# Redesigning a minibinder for a Streptosporangiales ATP-binding protein

The target is an ATP-binding protein from Streptosporangiales, possibly a single domain of it. The binding site is mostly helical and combines greasy, acidic and basic side chains.

Target sequence: MSPSSVVLLPYAPSSVAVARQCLSADLHEWGVYETAIDDAVLVVSELLSNALRHAHPLPCGQVRVAWRWTDGHVEVAVSDGGAATEPRAGRAPLSSLGGRGLGIVEYLADRWGVRHDGEVTTVWAVVTALNPAMNGHVPVPEPVVQECI

Starting binder, 86 residues: SPEERRLVQEKLREVRQTLREAAKEDDEPTWEEYQEFVLAALQLQHAVRHARRTSEAEYRALAANLREKQRRFWEAKAELRRRRAQ

The binder's first helix faces the target's Asp38 and Asp39, while its second lies across the target's Leu42, Ile104 and Tyr107. Each mutant is built on the working design, the best so far, and compared with it. All structures and binding effects here are a model's plausible guesses, not measurements.

## Y34E and L42G

What do Y34E and L42G do together? The binder's Tyr34 rests on the target's Leu42, and its own Leu42 meets the target's Ile104, Tyr107 and Leu108.

The pair is predicted to diminish binding, and no reliable pose emerges. Lost hydrophobic packing is a likely cause, though glycine can also loosen a helix.

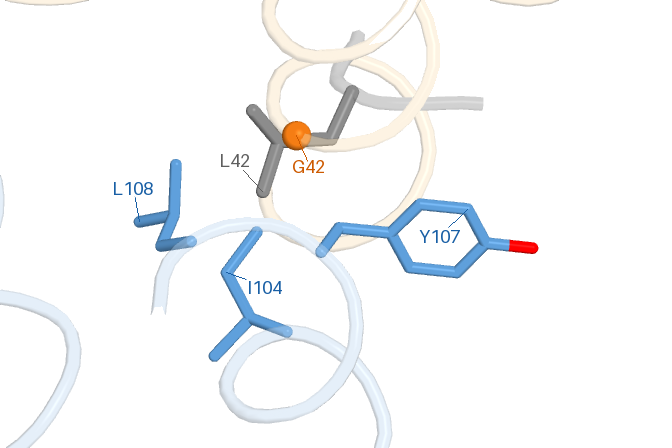
L42G beside the target's Ile104, Tyr107 and Leu108, with the old side chain gray, the new one orange and target residues blue. Here and below, any dashes link polar atoms that lie close in one sampled model; some don't hold up in repeat predictions, and the text doesn't count them.

## Q43M

How does Q43M affect a second-helix position that leans on the target's Tyr107?

Predicted binding stays about level. Methionine keeps that contact and reaches the target's Leu94, but the binder shifts, losing Tyr34's packing and Gln35's hydrogen bond to the target's Ser49. Gains and losses may cancel, and the change is not kept.

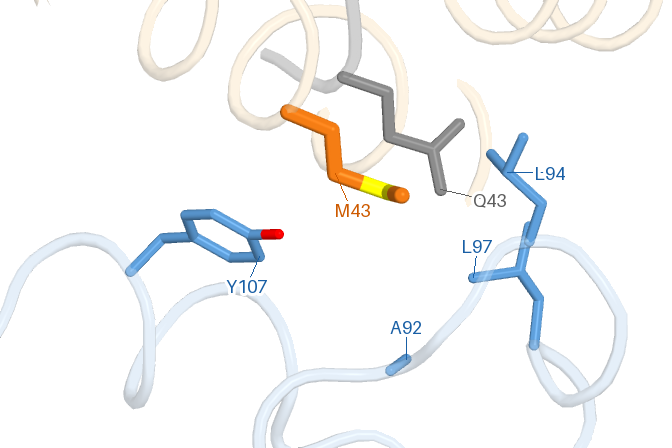
Q43M with the target's Leu94 and Tyr107.

## E32D and L42A

What follows from E32D with L42A? The binder's Glu32 grazes the target's Arg53, while its Leu42 sits against the target's Ile104, Tyr107 and Leu108.

This mutant is predicted to diminish binding and cannot be placed with confidence. Alanine suits helices but is probably too short to cover that patch, although Asp32 may contribute.

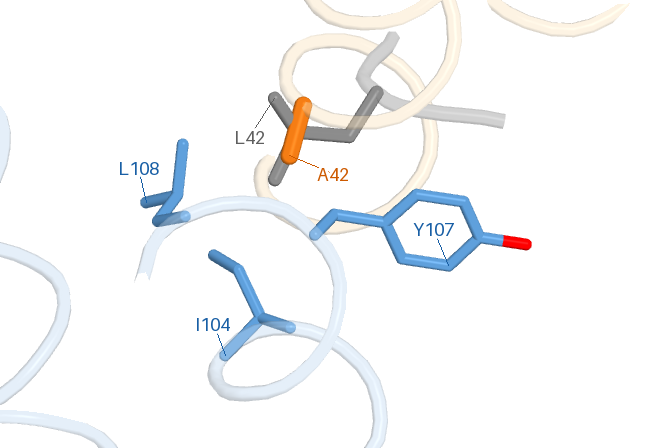
L42A near the target's Ile104, Tyr107 and Leu108.

## A23F

What does A23F do in the first helix, where the binder's Ala23 has a backbone hydrogen bond to the target's Arg20?

It is predicted to boost binding and joins the working design. The ring packs against the target's Arg20, Val41 and Leu42, plausibly burying greasy surface that alanine cannot reach. As the pose adjusts, the binder's Arg16 gains a salt bridge to the target's Asp38, and its Gln35 switches from the target's Ser49 to Glu46.

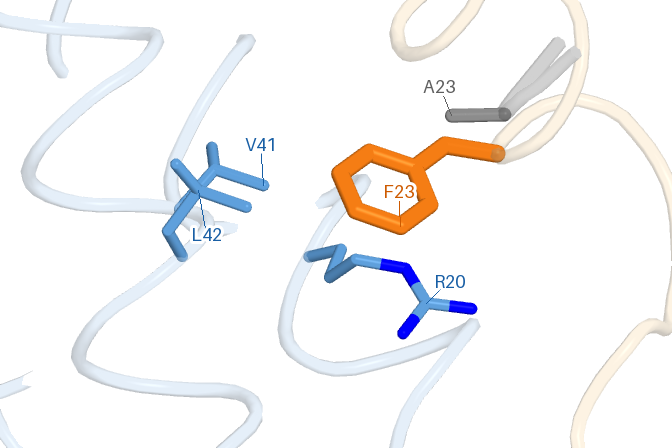
A23F with the target's Arg20, Val41 and Leu42.

## R16A and R20H

How does the binder respond to R16A and R20H? Its Arg16 forms salt bridges with the target's Asp38 and Asp39, and its Arg20 with the target's Glu34 and Asp38.

The changes are predicted to diminish binding sharply, leaving no dependable pose. Alanine is uncharged and histidine mostly so, which presumably leaves the acidic cluster without partners.

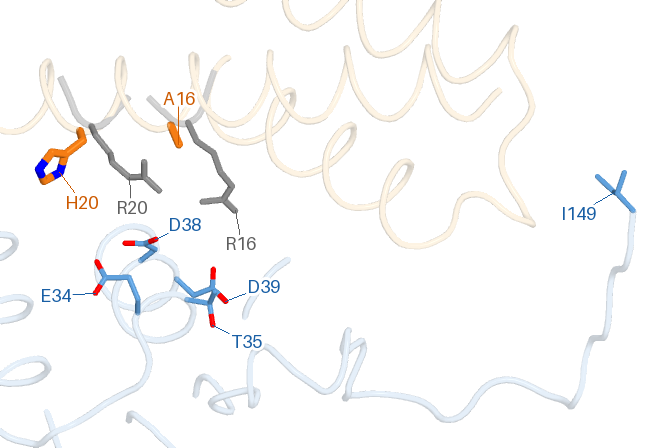
R16A and R20H near the target's Glu34, Asp38 and Asp39.

## F23Y

What difference does F23Y make, adding a hydroxyl to the ring that touches the target's Arg20, Val41 and Leu42?

The addition is predicted to diminish binding. Tyrosine stays on the target's Arg20 and hydrogen-bonds to its Ser24, but leaves its Val41 and Leu42. The binder's Arg16 also loses the target's Asp38. The polar tip seems to draw the ring away from the greasy surface.

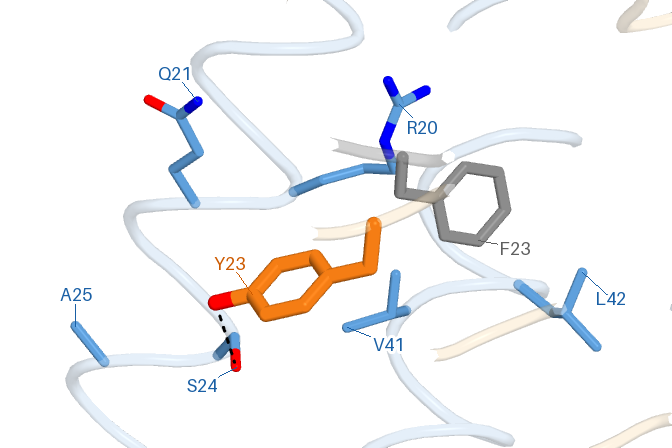
F23Y with the target's Arg20, Ser24, Val41 and Leu42.

## W31E and Q45R

How do W31E and Q45R play out in the second helix? The binder's Trp31 spans the target's Ser45, Glu46, Ser49 and Arg53, while its Gln45 has no lasting partner.

Together they are predicted to diminish binding. Glu31 pairs with the target's Arg20, and Arg45 reaches the target's terminal Cys148 and Ile149. These links may not repay the loss of the broad ring and of Gln35's hydrogen bond to the target's Glu46.

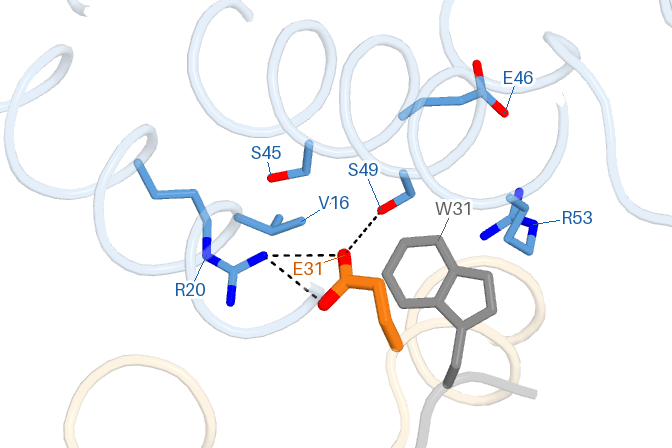
W31E among the target's Arg20, Ser45, Glu46, Ser49 and Arg53.

## R20T

What about R20T alone, replacing the binder arginine that bridges the target's Glu34 and Asp38?

Threonine is predicted to diminish binding. It finds no stable contact, and the shifted binder loses some packing at Trp31 and Leu39. Reaching these acids apparently takes a long, positive side chain.

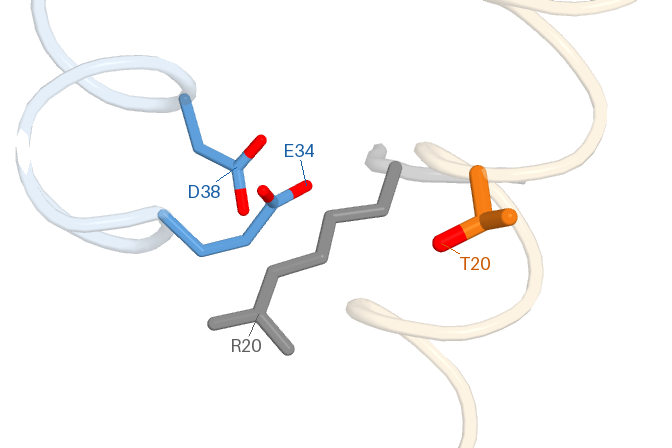
R20T beside the target's Glu34 and Asp38.

## F23K and E28D

Where do F23K and E28D lead? The binder's Phe23 covers the target's Arg20, Val41 and Leu42, and its loop residue Glu28 touches the target's Pro13.

This combination is predicted to diminish binding. Asp28 loses touch, while Lys23 trades the ring's packing for a salt bridge to the target's Asp38. The binder's Arg16 loses that acid and its Arg20 loses the target's Glu34, so lysine may be competing with the arginines.

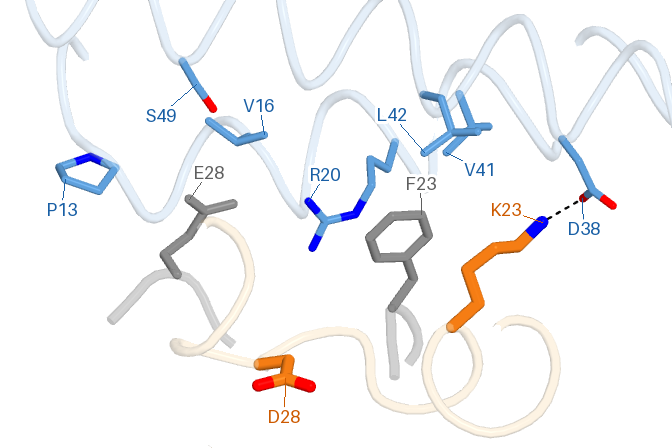
F23K and E28D with the target's Pro13, Arg20, Asp38, Val41 and Leu42.

## Y34A and V38I

What comes of Y34A with V38I? The binder's Tyr34 and Val38 both touch the target's Leu42, and Val38 also meets the target's Ile104.

The pair is predicted to boost binding, and both changes carry forward. Ala34 makes no persistent contact, while Ile38 keeps valine's partners. The binder's Trp31 now reaches the target's Ile104, and its Glu32 pairs with the target's Arg53. Removing one bulky group while enlarging its neighbor may improve the fit, but neither change is tested alone.

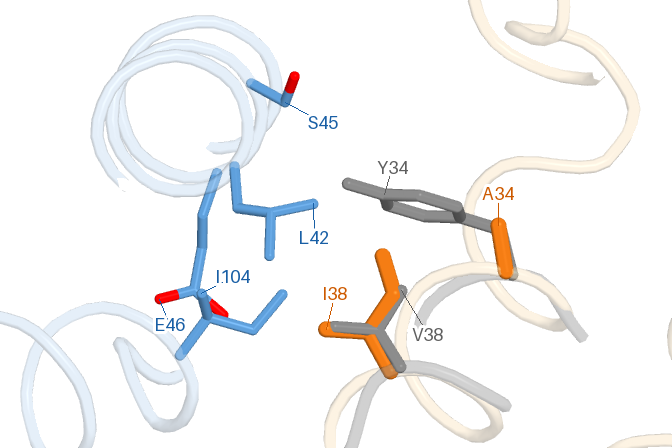
Y34A and V38I near the target's Leu42 and Ile104.

## W31F and E32S

What happens with W31F and E32S? The binder's Trp31 lies on the target's Ser45, Glu46, Ser49 and Ile104, and its Glu32 has a salt bridge to the target's Arg53.

Binding is predicted to change little, so the working design stands. Ser32 loses contact, and Phe31 moves to the target's Arg20 and Val41 in a shifted pose. The smaller ring's new resting place may offset the losses.

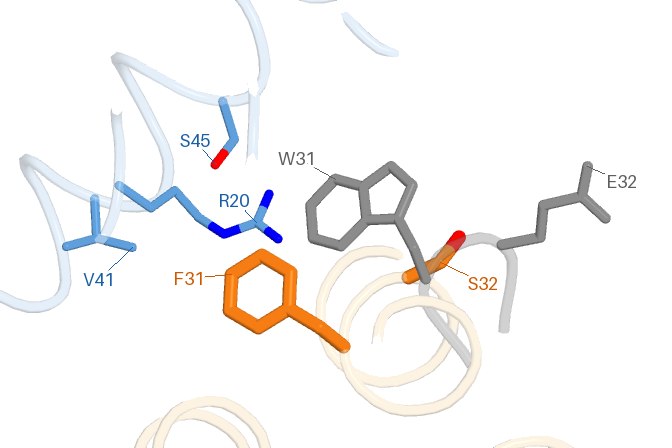
W31F and E32S with the target's Arg20, Val41 and Ser45, the old binder overlaid on the new pose.

## T30V

What does T30V do at a binder loop position with no regular target contact?

Valine is predicted to boost binding and is kept, though it has no regular contact either. The pose shifts, bringing the binder's Leu19 onto the target's Leu42 and moving Phe23 from there toward the target's Gln21 and Ser24. The contacts offer no clear explanation for the gain.

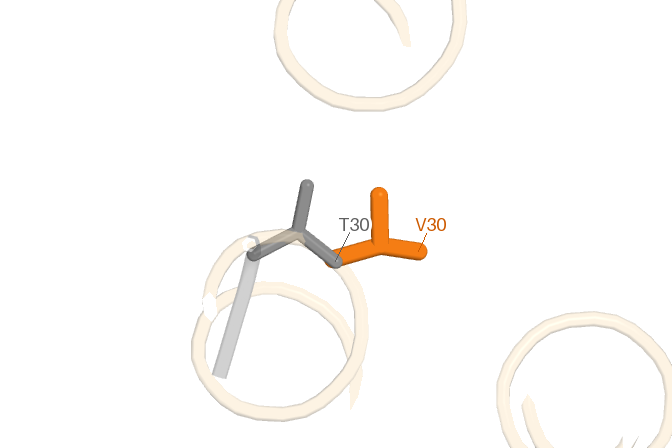
T30V, with the old binder overlaid on the new pose and no target residue close enough to draw.

## K11Y

And what of K11Y, at a first-helix position that also lacks a steady target partner?

The swap is predicted to diminish binding. Tyrosine finds no partner either, so contacts do not account for the result.

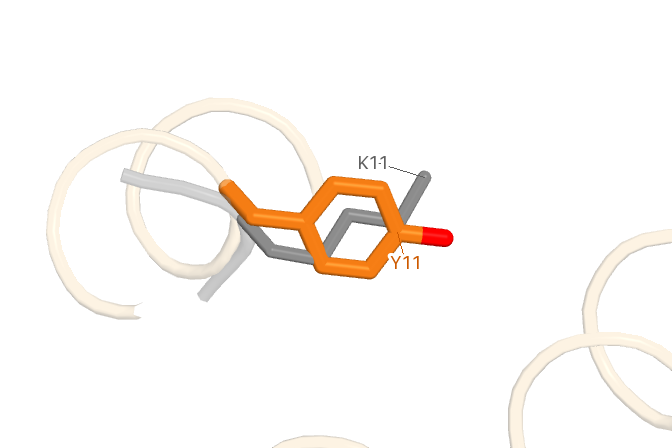
K11Y, with no target residue near enough to show.

## D26A and L42M

How does a mutant with D26A and L42M fare? The binder's Asp26, in the loop, brushes the target's Ala17 and Gln21, while its Leu42 rests on the target's Tyr107 and Leu108.

It is predicted to diminish binding greatly, with no trustworthy pose. Methionine is greasy too, so leucine's branched shape may matter, though losing Asp26 could also disturb the loop.

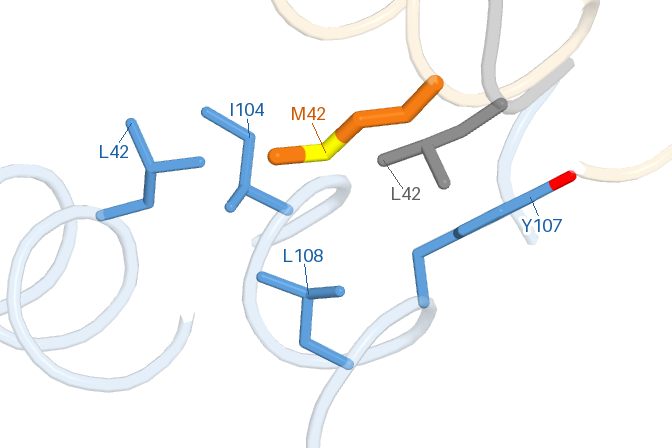
L42M with the target's Leu42, Ile104, Tyr107 and Leu108.

## L39N and L42T

What is the effect of L39N with L42T? The binder's Leu39 contacts the target's Ile104 and Tyr107, and its Leu42 the target's Tyr107 and Leu108.

These polar replacements are predicted to diminish binding severely, and the pose becomes uncertain. They are probably costly to bury against a hydrophobic face.

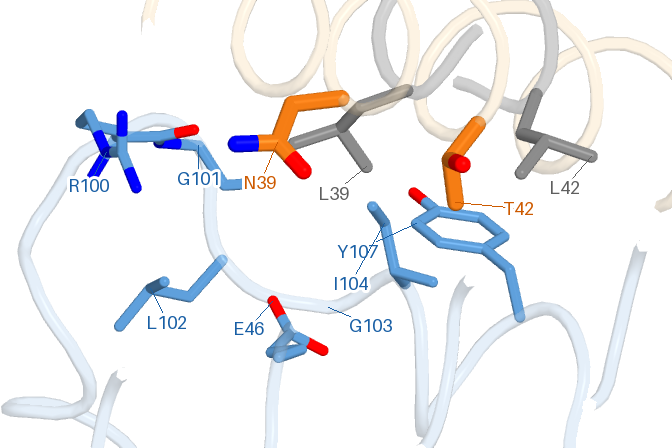
L39N and L42T near the target's Gly103, Ile104 and Tyr107, the mutant overlaid on the earlier pose.

## P2R and D27T

What do P2R and D27T bring? Neither Pro2, at the binder's tip, nor Asp27, in its loop, holds a target contact.

The two are predicted to boost binding and enter the working design. Arg2 stays out of contact, while Thr27 hydrogen-bonds to the target's Arg20. The binder's Arg16 regains the target's Asp38, and its Phe23 returns to the target's Leu42. The new bond may steady this arrangement, but Arg2 could share the credit.

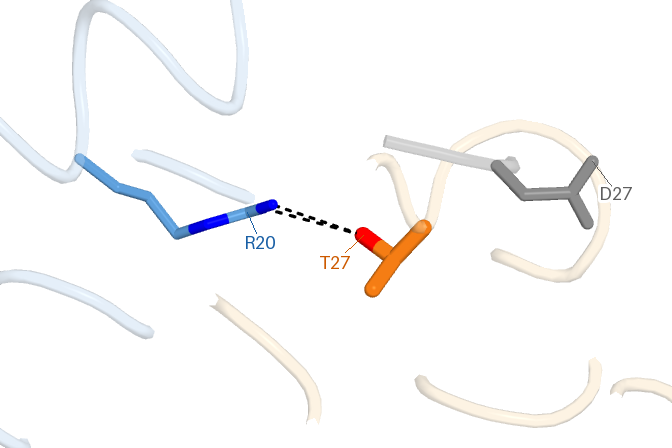
D27T with the target's Arg20, the old binder overlaid on the new pose.

## The resulting design

The best design carries P2R, A23F, D27T, T30V, Y34A and V38I. It is predicted to bind far better than the start, with a confidently modelled interface.

Final sequence: SREERRLVQEKLREVRQTLREAFKEDTEPVWEEAQEFILAALQLQHAVRHARRTSEAEYRALAANLREKQRRFWEAKAELRRRRAQ

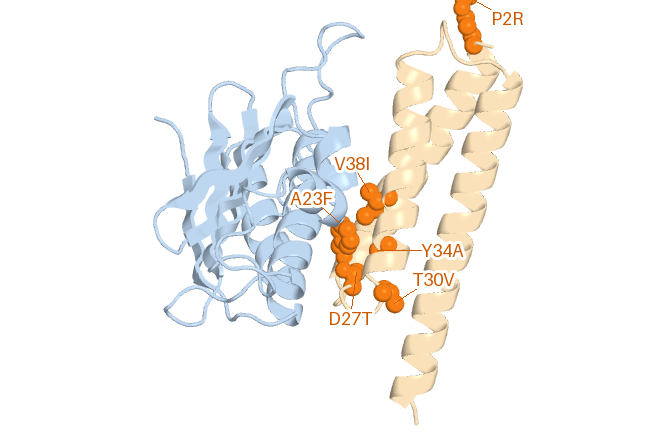
The final complex, with the target pale blue, the binder pale orange and the changed side chains as orange spheres.

## What this target wants

The predictions favor greasy, branched side chains on the binder's second helix: Ile38, Leu39 and Leu42, covering the target's Leu42, Ile104, Tyr107 and Leu108. Every mutant replacing the binder's Leu42 fares worse, although each carries another change too.

On the first helix, they favor the binder's Arg16 and Arg20 opposite the target's Glu34, Asp38 and Asp39, and Phe23 against the target's Arg20, Val41 and Leu42.

Binder position 31 appears to suit an aromatic ring. Around it, the final model has polar links from the binder's Thr27, Glu28 and Gln35 to the target's Arg20, Arg53 and Glu46, respectively.

The predictions argue against shrinking the binder's leucines or making them polar, removing its interface arginines, adding a hydroxyl or charge at position 23, and exchanging the ring at position 31 for an acid.